User: The target is a bacterial polymerase nucleotidyl transferase domain-containing protein: MHPAIQQYQPAIAELCRRYHVRKLEVFGSAARGSDFDPALSDADFLVEFASEGQAPSLHAFFGLRRELEQLIGREVDLAETAALRNPYVRAKIEQSRELVYAA

The starting binder is a nanobody: AVQLQASGGGFVQPGGSLRLSCAASGFVEDIRDEGWFRQAPGKEREFVSYISIKFFFIYYEDSVKGRFTISRDNSKNTVYLQMNSLRAEDTATYYCAARTKKGRSEREFTYWGQGTQVTVSS

In silico complex, binder last:
Amino acid sequence: MHPAIQQYQPAIAELCRRYHVRKLEVFGSAARGSDFDPALSDADFLVEFASEGQAPSLHAFFGLRRELEQLIGREVDLAETAALRNPYVRAKIEQSRELVYAA
Amino acid sequence: AVQLQASGGGFVQPGGSLRLSCAASGFVEDIRDEGWFRQAPGKEREFVSYISIKFFFIYYEDSVKGRFTISRDNSKNTVYLQMNSLRAEDTATYYCAARTKKGRSEREFTYWGQGTQVTVSS
């Protein structure tokens, strides 16, 4: 995990608690670190909400993305793991995912 | 700037189908996400469906899940909403919208189409 993301890990944990996140992972260049450009790179996250028997609200999804962008100071792509529709994208994500928060 | 043109609305009986289209023009390379929203008279605008262009993450509002399908043709910069098993409560003006990168902007969706009317009535 690149230091540009890692430095916010305690504050990210606080956001995850407020939004009832069960698991948050970073993937792509932010997880690899080696090809992450601190000036230009987006931060890509996978989220699983603590939503037993209920789908998470899209207000919570958009709210979490917005607050992550505000916190980290860069554009964030956020996706629920179950929303991965493209198997090739899913396979690439599996190669570079790293845990940020677990409830 | 980005311009969005929604089309494909109309009158249909319950159980019927419609396909909405949203063509994007202008600075289309700036588009990160696109979605469909709807608004019935006297009600607040509500989310219907959303697609991320970079990774094709797809989301649906619960009441349309299993009945509506969002898709995108990148070569035409056009987003579609296939609406099946339509019900009276689906009657609304449907709007397409796009989110673009904007420095440190925090806006969810910046550009909106003018909307297309969908009426489901027997």
């Amino acid at each position: 995990m690149h230091p540009a993301i890692q430095q916010y890990q305690p504050a990210i944990a606080e956001l995850c608690r407020r939004y009832h996140v069960r698991k948050l992972e970073v993937f792509g260049s932010a997880a690899r670190g080696s090809d992450f450009d601190p000036a230009l790179s987006d931060a890509d996250f996978l989220v699983e909400f603590a939503s037993e028997g209920q789908a998470p609200s899209l207000h919570a999804f958009f709210g979490l993305r917005r607050e992550l962008e505000q916190l980290i100071g860069r554009e964030v792509d956020l996706a629920e793991t179950a929303a991965l529709r493209n198997p090739y994208v899913r396979a690439k994500i599996e190669q570079s995912r790293e845990l940020v928060y677990a409830a | 700037a980005v311009q969005l043109q929604a089309s494909g609305g109309g009158f249909v009986q319950p159980g019927g189908s419609l396909r909405l289209s949203c063509a994007a023009s202008g600075f289309v390379e700036d588009i990160r996400d696109e979605g469909w929203f709807r608004q019935a008279p006297g009600k607040e605008r509500e989310f219907v469906s959303y697609i991320s262009i970079k990774f094709f993450f797809i989301y649906y509002e619960d009441s349309v899940k299993g009945r509506f399908t969002i898709s995108r043709d990148n070569s035409k910069n056009t987003v579609y909403l296939q609406m099946n098993s339509l019900r009276a409560e689906d009657t609304a003006t449907y709007y397409c919208a796009a989110r673009t990168k904007k420095g440190r902007s925090e806006r969810e969706f910046t550009y909106w189409g003018q909307g297309t009317q969908v009426t489901v009535s027997s």

Where do they meet?

Advisor: The site includes the target's helical L58, F61 and F62, the nearby charged R65 and E69, and a strand from V76 to E80 leading toward A83, L84 and R85. Numbering is sequential along each chain, not an antibody scheme. All structures and binding outcomes here are computed, not measured.

User: The first trial is E108P in CDR3. Binder E108 touches target F62 and forms salt bridges with R65 and R66. Is this a predicted downgrade?

Advisor: No, essentially a lateral move, so the start remains the working design. Proline keeps only the F62 contact. New contacts elsewhere, including binder R99 with target D77, may offset the lost salt bridges.

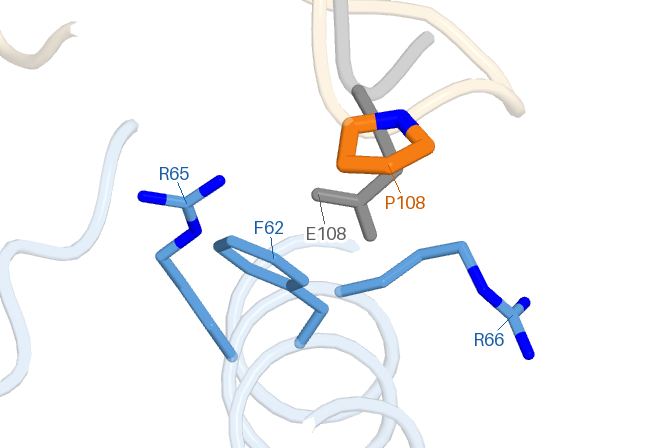
E108P beside target F62, R65 and R66, with the old side chain gray, the new one orange and target residues blue. Here and below, any dashes link polar atoms that lie close in one sampled model; a bond that most other predictions lack is treated as absent in the text.

User: Binder D30, in CDR1, has no steady target contact. Does D30R cost any binding?

Advisor: No, predicted binding holds. Arginine finds no partner either, which may explain why reversing the charge matters little, although binder F109 leaves target F62.

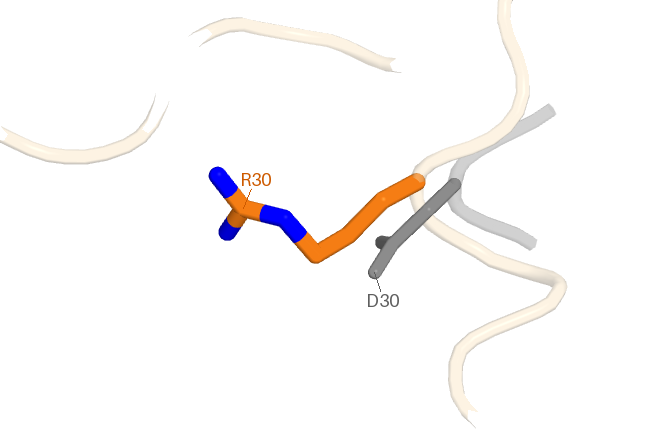
D30R, with no target residue close enough to draw.

User: In CDR3, binder R99 pairs with target E69 and lies against the like-charged R65. How would you classify R99N?

Advisor: Neutral for predicted affinity. Asparagine only grazes R65. The pose shifts and binder R32 takes over the old contacts, which probably compensates.

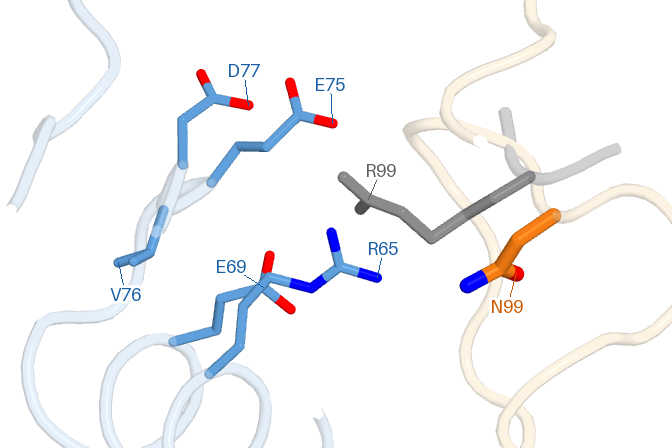
R99N with target R65, E69, E75, V76 and D77.

User: Binder S105, also in CDR3, makes no lasting contact. Does S105N outperform the working design?

Advisor: No, its modelled performance is on par. Asparagine also stays off the target, and some CDR2 contacts rearrange without evident benefit.

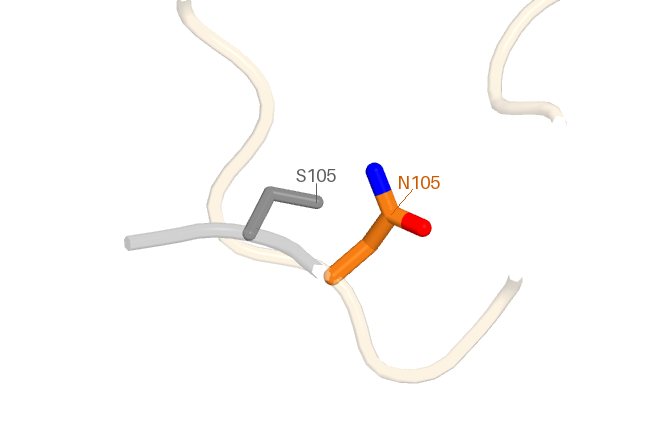
S105N, with no target residue near enough to show.

User: Binder I58, in CDR2, rests against target R85. Does I58L gain or lose affinity?

Advisor: Neither; computed affinity is conserved. Leucine gives up R85 and only brushes target A83, while binder R32 gains a salt bridge to target D77. The R85 contact seems replaceable.

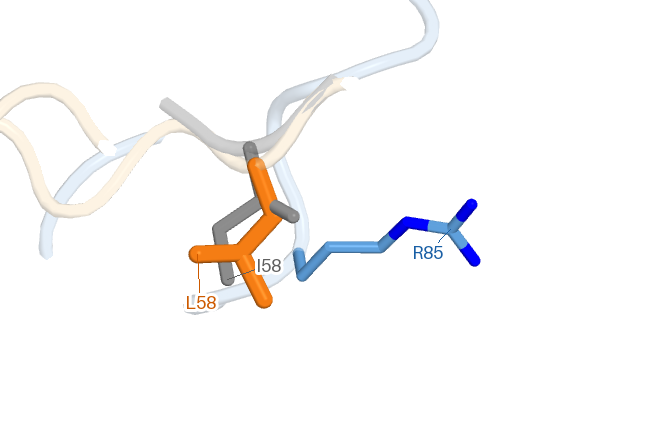
I58L beside target R85.

User: Binder D33, in CDR1, forms a salt bridge with target R65. Should D33L be considered a downgrade?

Advisor: No, the prediction is about level. Leucine cannot pair with a charge and scarcely reaches target F62, suggesting that this salt bridge is dispensable.

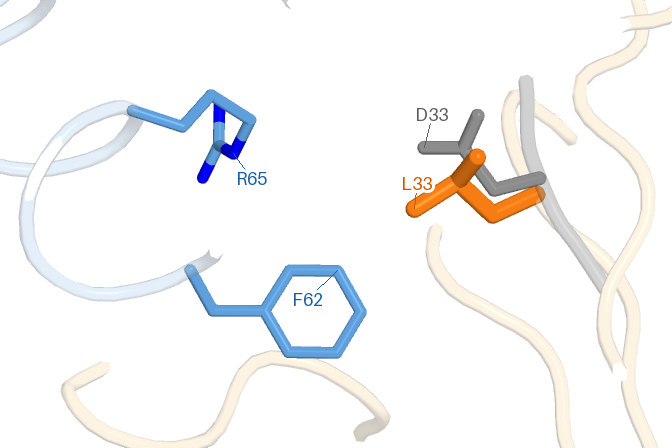
D33L with target F62 and R65.

User: Binder K54, in CDR2, pairs with target D44 and D77. Does K54R cost us anything?

Advisor: No cost is predicted. Arginine keeps those salt bridges and adds target D42, but lysine apparently serves this acidic patch just as well. The working design is still the start.

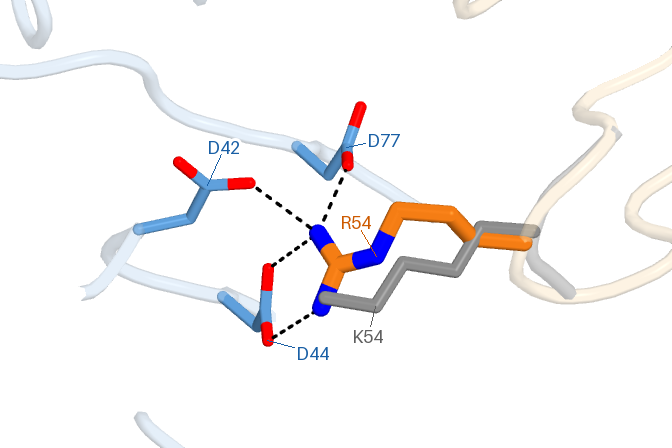
K54R with target D42, D44 and D77.

User: Binder F57, in CDR2, lies against target L78, A79, L84 and I93. Is F57Q enhancing, neutral or detrimental?

Advisor: Enhancing, by prediction, and F57Q enters the working design. Glutamine hydrogen-bonds to the backbone of target L78 and E80 while touching A79, A83 and L84. Its slender stem and amide tip probably suit the strand, whose polar backbone groups a phenyl ring cannot satisfy. Nearby, binder F55 trades target D44 for L78.

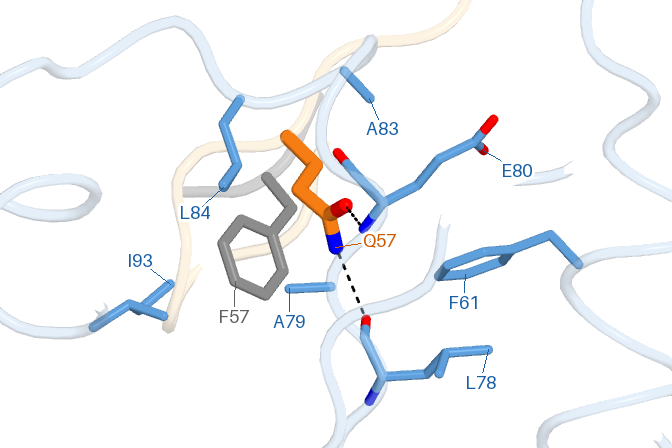
F57Q with target F61, L78, A79, E80, A83, L84 and I93.

User: Q57M replaces that backbone-bonding glutamine. Is it correct to say it outperforms the working design?

Advisor: No, it is predicted to be on par, and glutamine stays. Methionine loses the hydrogen bonds but fits against target F61, A79, E80, A83 and L84. Broader packing by another flexible, unbranched chain may make up the difference.

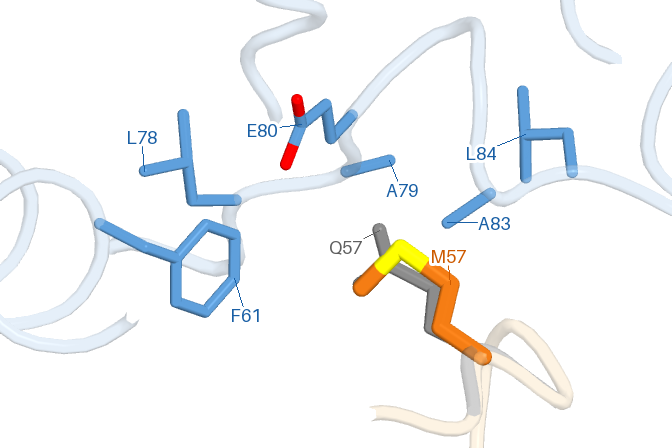
Q57M with target F61, L78, A79, E80, A83 and L84.

User: Binder S52, in CDR2, has no stable contact with the target. Does S52I gain or lose affinity?

Advisor: It gains a great deal of predicted affinity and joins F57Q in the working design. Isoleucine reaches target F61 and F62, probably burying aromatic surface that the small, polar serine leaves uncovered. Charged contacts also rearrange: binder R32 swaps target D42 for E69 and R65, and binder K54 loses target D44.

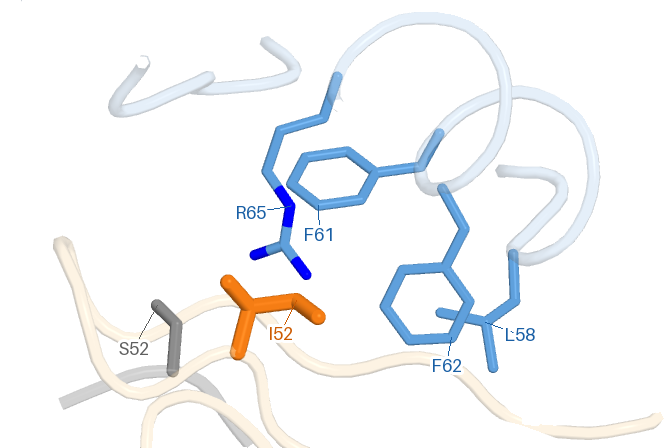
S52I with target L58, F61, F62 and R65.

User: Binder F56, in CDR2, now leans on target R85, and their backbones share a hydrogen bond. Is F56T a downgrade?

Advisor: No, it is modelled as a sideways step. Threonine only skims target A83, L84 and R85, so the old contacts appear to contribute little.

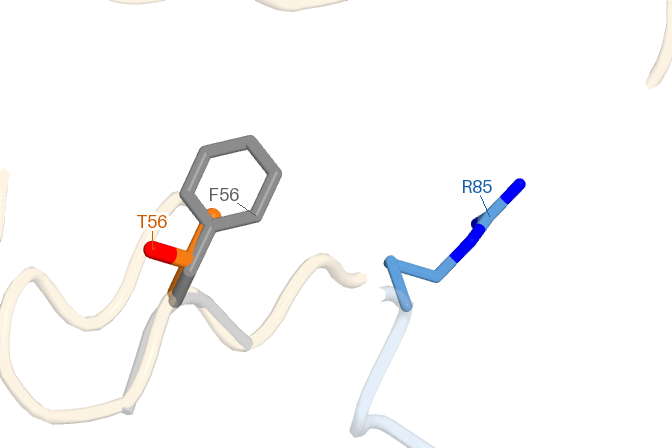
F56T beside target R85.

User: Binder I58 touches target R85 and makes a backbone hydrogen bond with A83. Does I58Y sacrifice any binding?

Advisor: No, binding is expected to hold. Tyrosine keeps these interactions, though binder F56 loses its hold on R85. Together with the leucine trial, this suggests a tolerant position.

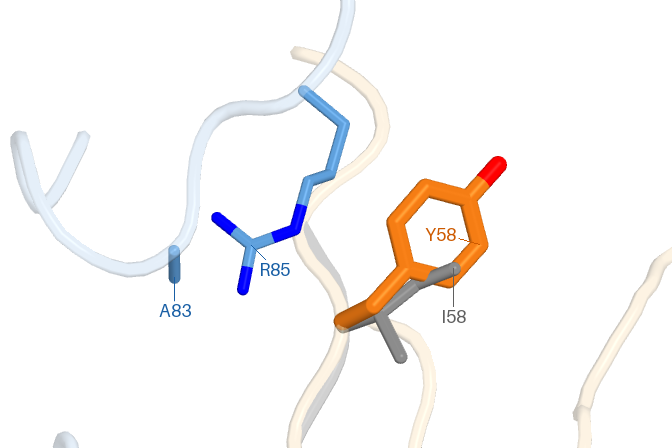
I58Y with target A83 and R85.

User: Binder K101, in CDR3, forms a salt bridge with target E69. How does K101R classify?

Advisor: As neutral in the predictions. Arginine pairs with target E75 instead, plausibly an even exchange of acidic partners.

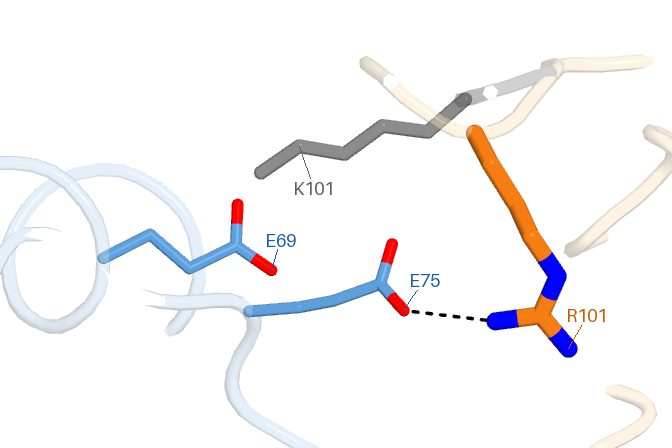
K101R with target E69 and E75.

User: Binder Y59, in CDR2, contacts target P56, L58, F61 and A83 and hydrogen-bonds to E80. Does Y59S outperform the working design?

Advisor: No, it is predicted to underperform, so tyrosine stays. Serine makes no steady contact, and the pose shifts. It is probably too short to span the hydrophobic patch and reach E80, and new contacts such as binder Y50 with target F61 do not appear to repay the loss.

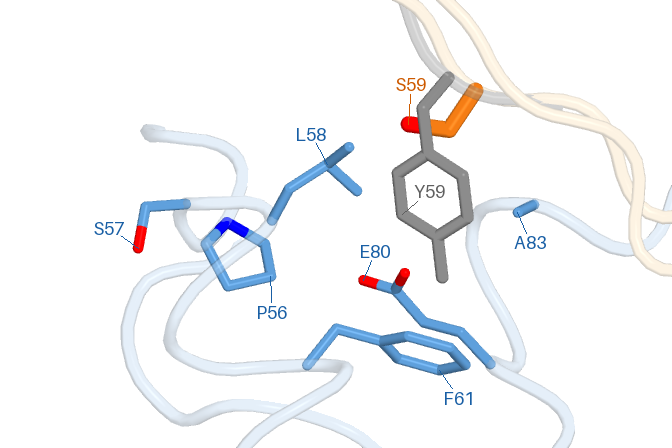
Y59S with target P56, S57, L58, F61, E80 and A83.

User: Binder Q57 bonds to the backbone of target L78 and E80 and touches A79, A83 and L84. Does Q57L gain or lose affinity?

Advisor: It loses predicted affinity by a large margin. Leucine still touches A79, A83 and L84, but the hydrogen bonds vanish and the pose moves. Methionine manages without those bonds, albeit before S52I, so shape probably matters too: branched leucine lacks its contacts with target F61 and E80.

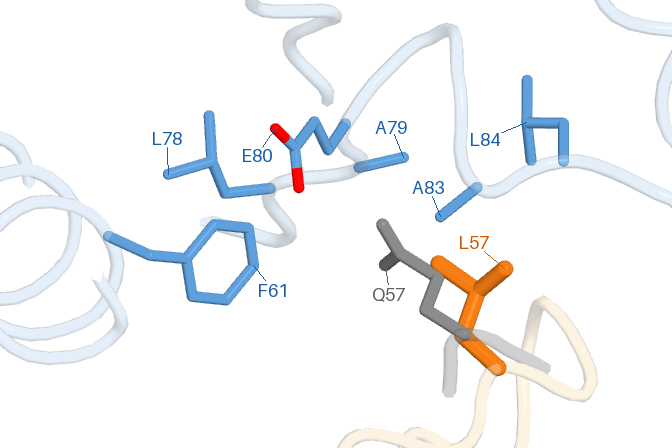
Q57L with target F61, L78, A79, E80, A83 and L84.

User: In the working design, binder E108 pairs with target R65. Does E108W cost any binding?

Advisor: No, computed binding holds, and the substitution is not kept. Tryptophan lies along target R65 and hydrogen-bonds to E69, while binder R32 loses those same partners, so the changes may cancel.

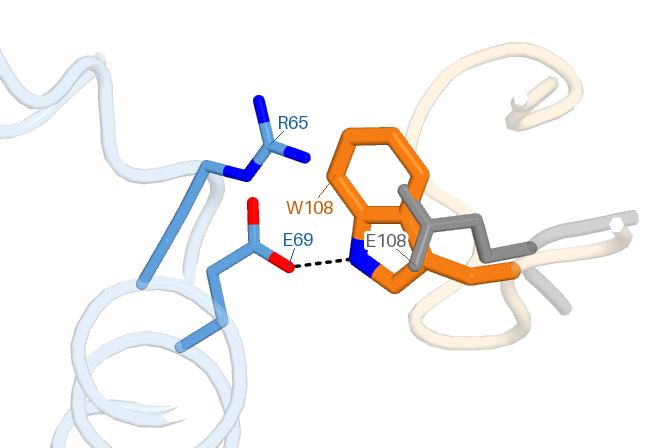
E108W with target R65 and E69.

User: Binder Q57 still has its bonds to the target strand and its contacts with A79, A83 and L84. Is Q57V a downgrade?

Advisor: Yes, a large predicted downgrade. Valine retains only target A83, and the binder shifts position. A short, branched side chain probably can neither reach the strand nor replace the hydrogen bonds with packing.

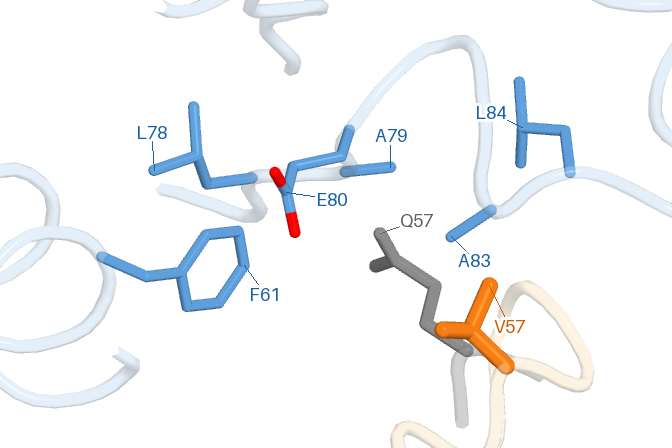
Q57V with target F61, L78, A79, E80, A83 and L84.

User: Which design is best overall?

Advisor: The one carrying F57Q and S52I. Its predicted binding is far better than the start's, though confidence in the modelled interface is moderate.

Its sequence is: AVQLQASGGGFVQPGGSLRLSCAASGFVEDIRDEGWFRQAPGKEREFVSYIIIKFFQIYYEDSVKGRFTISRDNSKNTVYLQMNSLRAEDTATYYCAARTKKGRSEREFTYWGQGTQVTVSS

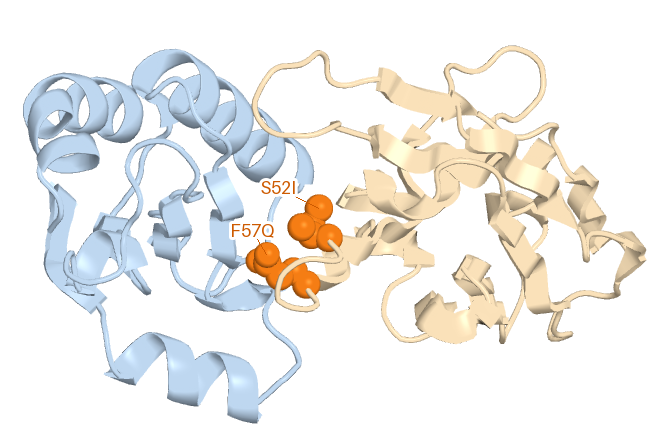
The final complex, with the target pale blue, the binder pale orange and the F57Q and S52I side chains as orange spheres.

User: What does this target want from a binder?

Advisor: The predictions favor an interface carried by CDR2: a hydrophobic side chain such as isoleucine at 52 against target F61 and F62, tyrosine at 59 reaching target L58, F61 and E80, and a long, unbranched residue at 57. Glutamine serves there with backbone hydrogen bonds, and methionine apparently with packing. Binder F47, Y50 and F55 add hydrophobic contacts, but no trial tests them.

The surrounding charges look more forgiving. Lysine or arginine suits binder positions 54 and 101, and removing the charge at 33, 99 or 108 individually changes predicted binding little. What the predictions disfavor is branched leucine or valine at binder position 57, and shrinking Y59 to serine.